Designing a small helical binder for ribosomal protein uS8

The surface this binder covers is part sheet and part loop. The strands offer a tyrosine, a tryptophan and several polar side chains, while a neighboring loop presents greasy side chains and open backbone. The patch belongs to uS8, a protein of the small ribosomal subunit, here from Synechocystis sp.

The target sequence is: MASTDTISDMLTRIRNACAVRHSTTQVPTTKMTLSIAKVLKSEGFIEDYSETGEGINKMLVLTLKYKGKTRQPLINTLQRVSKPGLRVYSPSKKIPRVLGGIGIAIVSTSHGIMTDREARRQGIGGEILCYIW

The starting binder, with 70 residues in three helices, is: MSSEEERRIKERIMEYLREINRMPKKVLREHQEELNKVTVMGDLRDILIAVEKLYKKMAKARKEYEAENQ

Predicted starting complex, target first:
């Protein structure tokens, strides 16, 4: 199993933390993980994010979001789409809607990391990193 | 489609998806590619039909798997 896919590692940590209902989880801070966290917060999938530590040991702390008395995670599924060795690229007009808009796709574009809705609105395509719903 | 009808369809889709996510790991793995295709279909009504069909197929597979382990 490839251990160098930073995005897959982040998604796995979030998935595992949600499964056991932890309040937070930590991932290594990179430009990519920080950008993904910003999208997750703005779309309401996580409560907050913050950084801790210094330099190359900097960690991104994600505060997870739960609903109701059962503490059901707001995030039901995180699916890696584009992978090392098998990239998935889409022009703006062909970026899929996830479950008709229930979920999101996170897209890496020349103008930054954004949702499928934002990418379509700007008329730019990119690499489809993951689906979240 | 009315706003209320759209909400009901989305709720039904999510009900099926939550049940699918509770399936045994083996059943989930065997149907993952089909699930991926359903999640990116373009129309909510088509998604509902497809996710219901997938759920029923997976539920049958789960039942067969459980029968083999008796």
């Amino acid at each position: 199993m490839a251990s160098t896919d930073t995005i897959s590692d982040m998604l796995t940590r979030i998935r595992n933390a949600c499964a056991v209902r932890h309040s937070t989880t930590q991932v290594p801070t990179t430009k990519m993980t920080l950008s993904i966290a910003k999208v997750l917060k703005s779309e309401g999938f996580i409560e907050d994010y913050s950084e801790t530590g210094e330099g190359i040991n900097k960690m991104l702390v994600l505060t997870l979001k739960y609903k109701g008395k059962t503490r059901q995670p707001l995030i039901n599924t995180l699916q890696r789409v584009s992978k090392p060795g098998l990239r998935v690229y889409s022009p703006s007009k062909k970026i899929p809607r996830v479950l008709g808009g229930i979920g999101i796709a996170i897209v890496s574009t020349s103008h930054g990391i954004m949702t499928d809705r934002e990418a379509r609105r700007q008329g730019i395509g990119g690499e489809i990193l993951c689906y979240i719903w | 489609m009315s706003s209320e009808e759209e909400r009901r369809i989305k709720e039904r889709i999510m009900e099926y998806l939550r049940e699918i996510n509770r399936m045994p790991k083996k059943v989930l793995r065997e149907h993952q590619e089909e699930l991926n295709k359903v999640t990116v279909m373009g129309d909510l009504r088509d998604i509902l039909i497809a996710v219901e069909k997938l759920y029923k197929k997976m539920a049958k597979a789960r039942k067969e798997y459980e029968a083999e382990n008796q």

The structures, and every verdict on whether a swap strengthens, weakens or maintains binding, are computed rather than measured. Each trial alters the best design so far, called the template, and is compared with it. Residues belong to the binder unless identified as the target's.

At the start, helix 1 lays Lys10, Ile13, Met14 and Leu17 across the target's Leu99, Ile102 and Trp133. In helix 2, Asn36 hydrogen bonds to target Gln79, Thr39 pairs its backbone with that of target Leu99, and Val40 rests on target Pro96 and Tyr131. Helix 3 brings Leu44 and Ile47 against the target's loop.

What happens with Glu15 to Gly and Asn21 to Ala, both in helix 1? Predicted affinity decreases. Asn21 hydrogen bonds to target Thr77, whereas alanine only grazes that residue and target Asn76. Position 15 has no lasting contact either way, but glycine may loosen the helix. Ile13 and Leu44 also lose their contacts, and the template stays as it is.

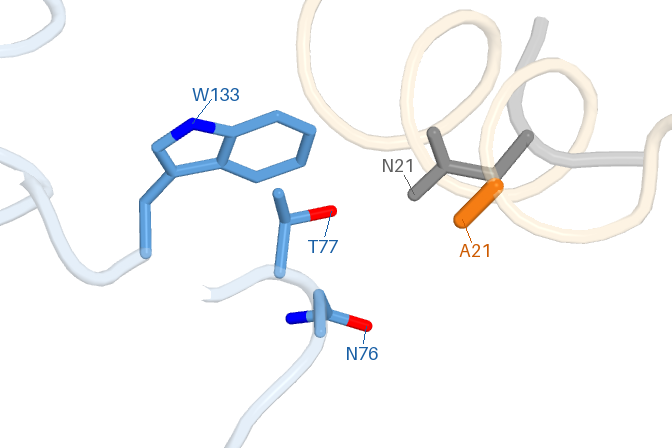
Asn21 to Ala near target Asn76, Thr77 and Trp133, with the old side chain gray, the new one orange and target residues blue. Here and below, any dashes link polar atoms that lie close in one sampled model; some don't hold up in repeat predictions, and the text doesn't count them.

How does helix 2 take Asn36 to Tyr and Thr39 to Leu? This design is expected to be a far weaker binder. The original pair holds target Gln79 and Leu99, but the variant cannot be placed reliably on the target. Crowding by the larger side chains is plausible, though there are no new contacts to confirm it.

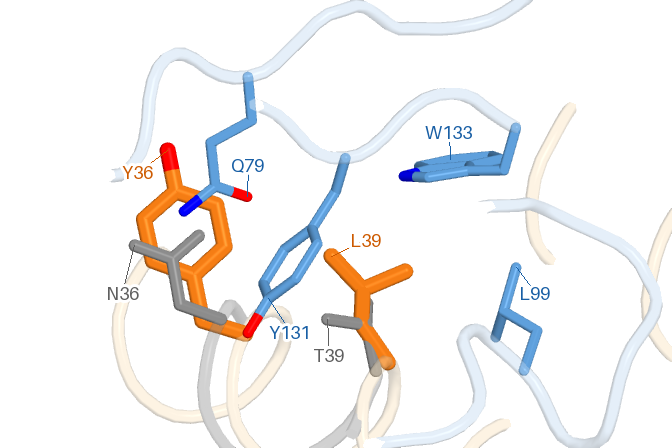
Asn36 to Tyr and Thr39 to Leu, with target Gln79, Leu99, Tyr131 and Trp133.

What about polar swaps at the same positions, Asn36 to Lys and Thr39 to Asn? Predicted affinity is again much lower, with no dependable binding arrangement. Polarity alone seems insufficient beside target Gln79 and Leu99. Lysine is much longer than asparagine, and asparagine lacks threonine's methyl group, so shape may matter.

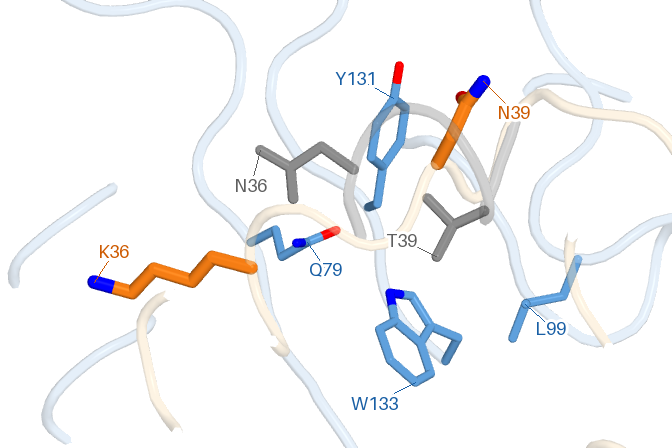
Asn36 to Lys and Thr39 to Asn, with target Gln79 and Leu99.

What comes of Glu30 to Gln and Thr39 to Val in helix 2, plus Tyr65 to Trp in helix 3? Predicted affinity is about the same. Valine replaces threonine's hydroxyl with a methyl, keeping the backbone bond to target Leu99 and adding contact with target Val98 and Trp133. Positions 30 and 65 stay off the interface. Arg18 and Gln32 gain contacts while Ile13, Leu17 and Leu44 lose some, perhaps an even trade. The swaps are not kept.

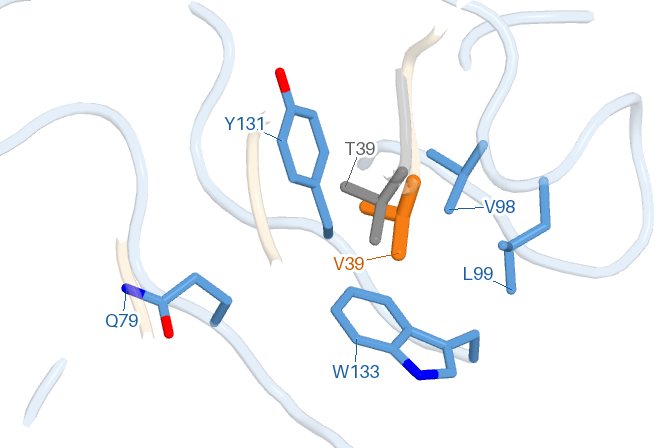
Thr39 to Val among target Val98, Leu99 and Trp133.

How do Met14 to Leu and Leu17 to Phe affect helix 1? The predicted effect is roughly neutral, and the template stands. Leu14 retains methionine's contact with target Ile102 but not with target Trp133. Phe17 covers target Leu99 and Trp133 as leucine does. This face appears to allow some variety among hydrophobic side chains.

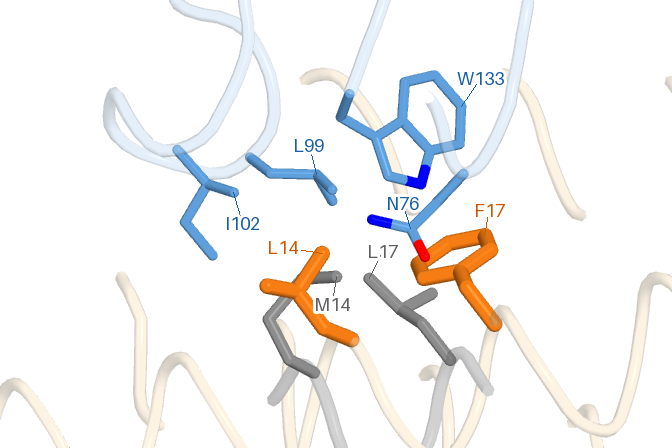
Met14 to Leu and Leu17 to Phe, with target Leu99, Ile102 and Trp133.

What follows from Lys10 to Trp in helix 1, with Asn36 to Leu and Val40 to Trp in helix 2? Predicted affinity decreases sharply, and no trustworthy complex emerges. Leucine's side chain cannot reproduce the hydrogen bond to target Gln79. Tryptophan may be too bulky where Val40 meets target Pro96 and Tyr131, or where Lys10 meets target Ile102. These possibilities cannot be separated.

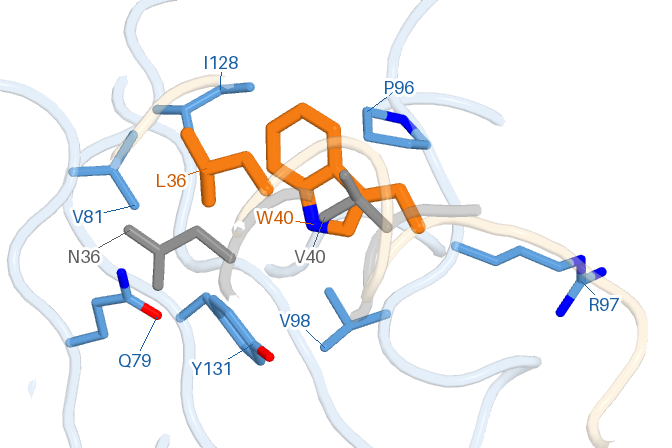
Val40 to Trp and Asn36 to Leu near target Gln79, Pro96 and Tyr131.

And Lys10 to Gly, Met14 to Asp and Thr39 to Leu? The predicted effect is strongly negative, and the binder's placement is uncertain. Glycine removes a side chain that leans on target Ile102, while aspartate puts a charge where methionine covers target Ile102 and Trp133. Leucine at 39 has now appeared in two large losses, though never alone.

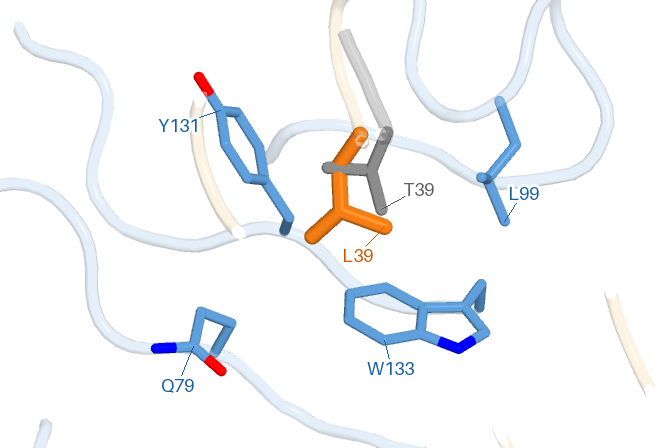
Thr39 to Leu beside target Leu99, Tyr131 and Trp133.

What do Leu35 to Met in helix 2 and Tyr65 to Trp in helix 3 do? The result is expected to be a much stronger binder, and it becomes the template. Leu35 has no regular partner, while the more flexible methionine just reaches target Trp133. Thr39 gains contact with target Tyr131, and position 65 remains off the interface. Methionine often sits well against aromatic rings, but such small changes do not explain so large a gain.

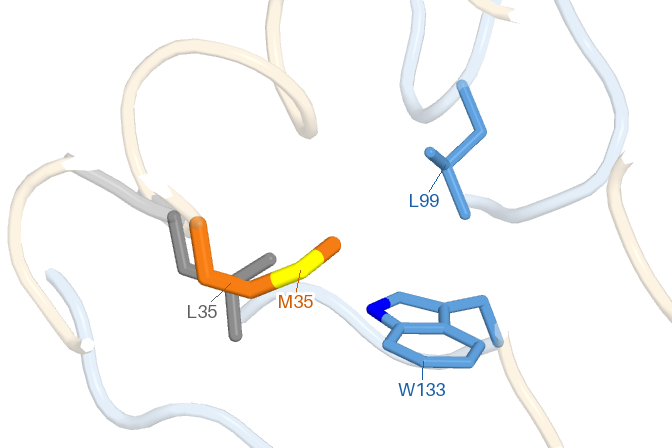
Leu35 to Met, with target Leu99 and Trp133.

How does this template respond to Asn21 to Ala and Thr39 to Val? Predicted affinity increases greatly, and both swaps are carried forward. Ala21 gives up hydrogen bonds to target Thr77 and the backbone of target Asn76. Val39 preserves the backbone bond to target Leu99 and the contact with target Tyr131, and adds target Trp133, a natural neighbor for a nonpolar side chain. Met14, Arg18 and Gln32 also pick up target Asn76, Gln72 and Gln79, respectively. Each swap appeared earlier without a gain, so the surrounding sequence seems to matter.

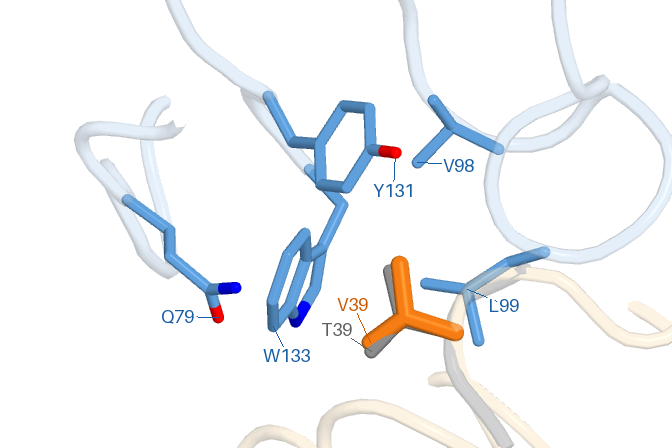
Thr39 to Val, with target Leu99, Tyr131 and Trp133.

What if helix 2 receives Met35 to Leu, Val38 to Ile and Val39 to Thr? Predicted affinity is far lower. Threonine keeps the backbone bond but loses target Trp133, and the contacts just gained by Met14, Arg18 and Gln32 disappear. Positions 35 and 38 only brush the target, before and after. Undoing two retained swaps together suggests that Met35, Val39 or both are valuable, although Ile38 could share the blame.

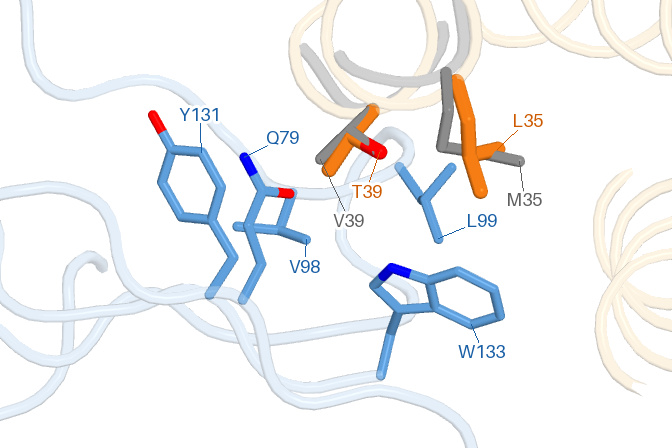
Val39 to Thr and Met35 to Leu near target Leu99, Tyr131 and Trp133.

Where do Gln32 to Glu in helix 2 and Leu44 to Ser in helix 3 lead? The predicted effect is strongly negative. Glu32 trades a hydrogen bond with target Gln79 for simple contact there and a salt bridge to target Lys83. The small, polar serine loses leucine's hold on target Gly100, and Ile13 and Met14 come away from target Ile102. A new salt bridge apparently cannot make up for these losses.

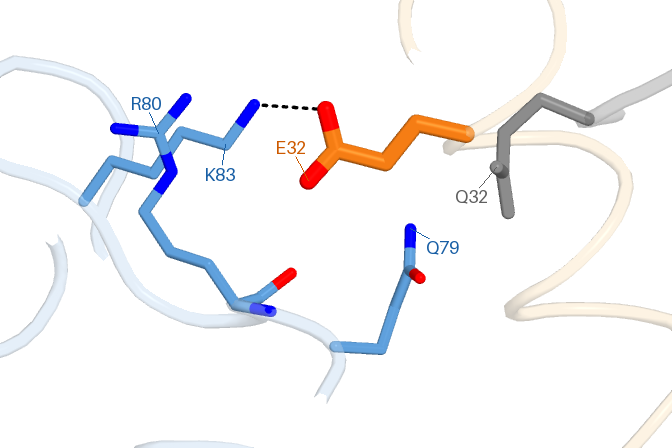
Gln32 to Glu, with target Gln79, Arg80 and Lys83.

What do Gln32 to Leu and Val39 to Ile bring to helix 2? Predicted affinity is much lower, and the variant has no reliable position on the target. Leucine's side chain cannot make glutamine's hydrogen bond to target Gln79. Isoleucine is only one carbon larger than valine, but that may be too much where Val39 meets target Tyr131 and Trp133. Either swap, or both, could be responsible.

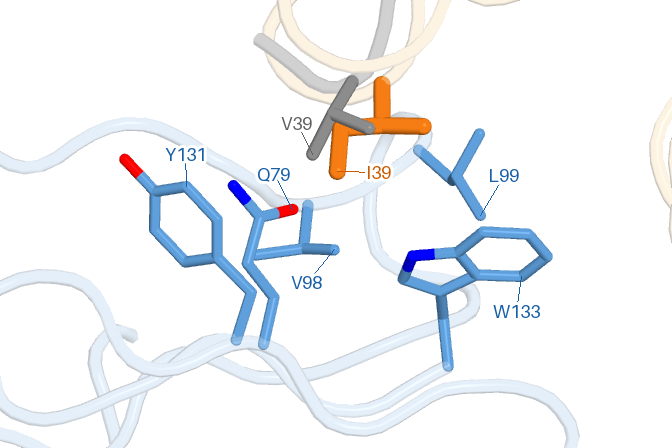
Val39 to Ile near target Gln79, Leu99, Tyr131 and Trp133.

What is the effect of Arg29 to Glu in helix 2, Glu64 to Lys in helix 3, and Gly42 to Thr in the loop between them? Predicted affinity is slightly higher, and all three enter the template. Positions 29 and 64 make no lasting contact, and position 42 only skims target Gly100 in either form. Its neighbor Met41, however, gains a hydrogen bond from its backbone to that of target Gly100. Threonine may steady the loop, though the charge changes could also contribute.

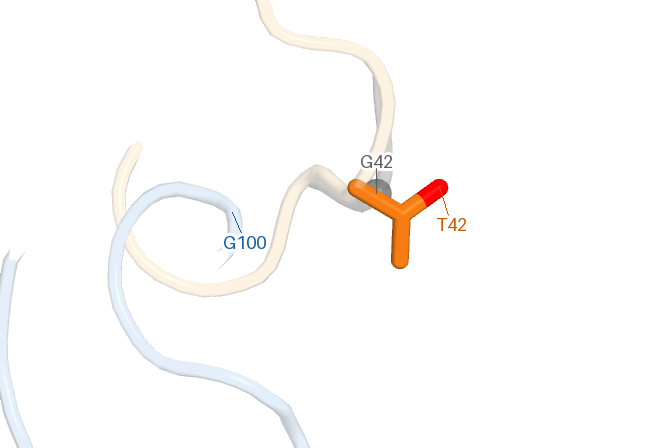
Gly42 to Thr beside target Gly100.

How do Thr42 to Asn and Leu44 to Lys fare? Predicted affinity holds about level, so neither is kept. Asn42 lies lightly against target Arg97 and Gly100. Where leucine rests on target Gly100, lysine hydrogen bonds to that residue's backbone and lies against target Ile102, which Met14 lets go. Unlike serine, lysine has a long hydrocarbon stem that may stand in for leucine.

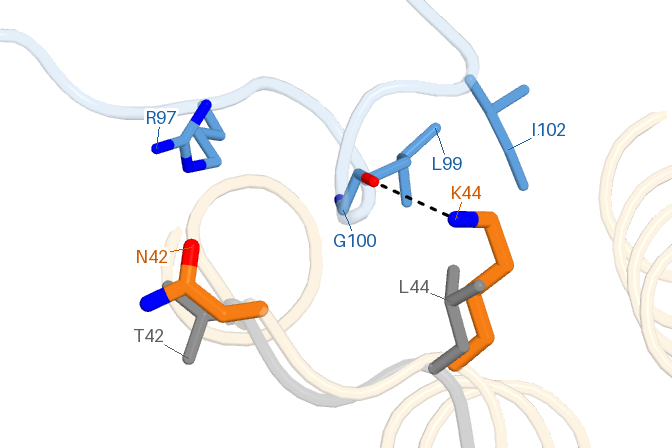
Leu44 to Lys and Thr42 to Asn, with target Arg97, Gly100 and Ile102.

What about Ala21 to Asn and Arg22 to Lys in helix 1, with Glu33 to Lys in helix 2? The predicted effect is negligible, and the template is unchanged. Asn21 fits against target Asn76 and bonds to its backbone, while Lys22 drops arginine's hydrogen bond to target Gln72. Position 33 stays out of contact. The polar gain and loss may cancel, or neither may count for much.

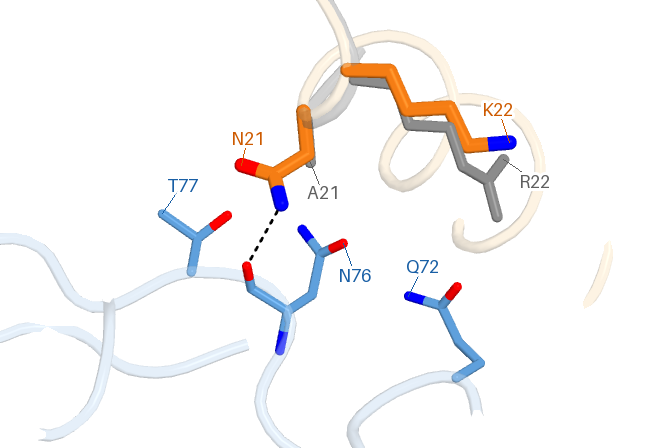
Ala21 to Asn and Arg22 to Lys near target Gln72, Asn76 and Thr77.

What if Ala21 to Asn comes with Met14 to Asp instead? This design is expected to be a slightly weaker binder. Asn21 again bonds to the backbone of target Asn76, but aspartate gives up methionine's contacts with target Asn76 and Ile102 and hardly reaches target Lys67. Gln32 also loses its hydrogen bond. New bonds from Arg18 to the backbone of target Pro73 and Leu74 may soften the cost.

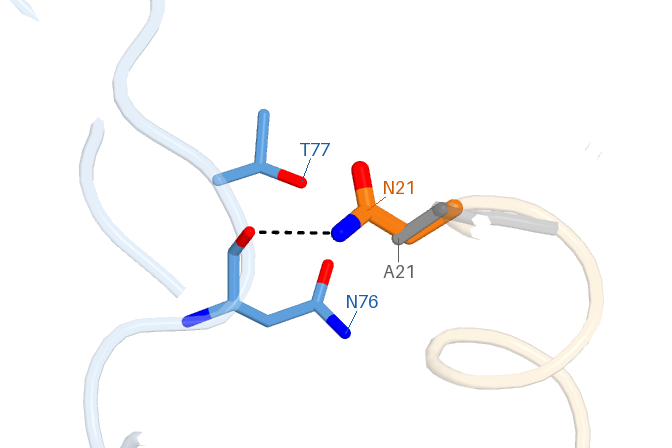
Ala21 to Asn, with target Asn76 and Thr77.

How does the template take Glu15 to Gly in helix 1 and Thr42 to Pro in the loop? Predicted affinity decreases. Proline loses threonine's faint contact with target Gly100, Met41 loses its backbone bond there, and Met35 no longer sits firmly on target Trp133. Proline's rigid ring may distort the loop. Gly15 has no regular partner on the target, but it also featured in an earlier loss and may destabilize its helix.

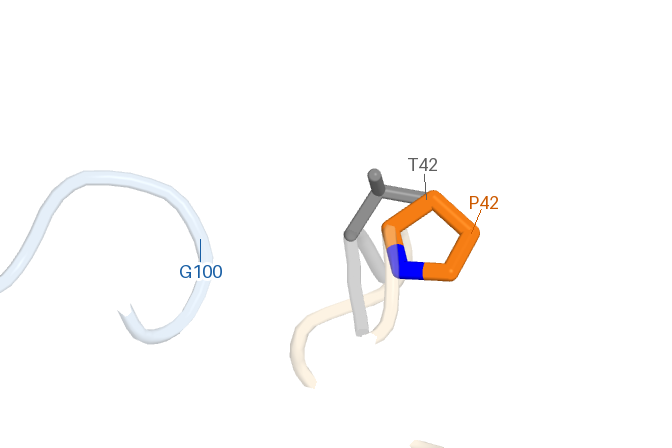
Thr42 to Pro beside target Gly100.

The best design overall carries Asn21 to Ala, Arg29 to Glu, Leu35 to Met, Thr39 to Val, Gly42 to Thr, Glu64 to Lys and Tyr65 to Trp. It is expected to be a far stronger binder than the starting design, and its interface is predicted with confidence.

Its sequence is: MSSEEERRIKERIMEYLREIARMPKKVLEEHQEEMNKVVVMTDLRDILIAVEKLYKKMAKARKKWEAENQ

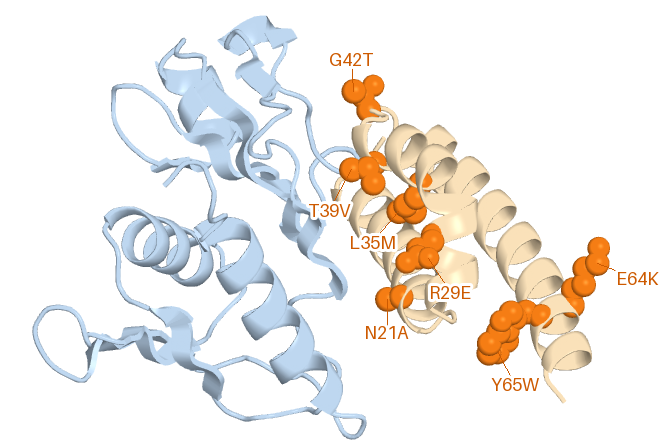
The whole final complex, with the target pale blue, the binder pale orange and side chains that differ from the start as orange spheres.

For this target, the predictions favor hydrophobic cover over its Leu99, Ile102, Tyr131 and Trp133. The binder's Ile13, Met14, Leu17 and the stem of Lys10 supply it from helix 1, with some freedom of shape at 14 and 17, and Ile47 adds to it from helix 3. Helix 2 looks more exacting: the favored combination is methionine at 35 with compact valines at 39 and 40. Backbone bonds from positions 39 and 41 fasten the binder to target Leu99 and Gly100, supported by a long side chain at 44. The neutral amides Gln32 and Asn36 suit target Gln79, while the hydrogen bonds of position 21 appear dispensable.

The predictions disfavor designs with larger residues at 36, 39 or 40, leucine at 32, glutamate at 32 paired with serine at 44, glycine in helix 1, proline at 42 and, more mildly, aspartate at 14. Because the swaps came in groups, these are patterns across designs rather than verdicts on single residues.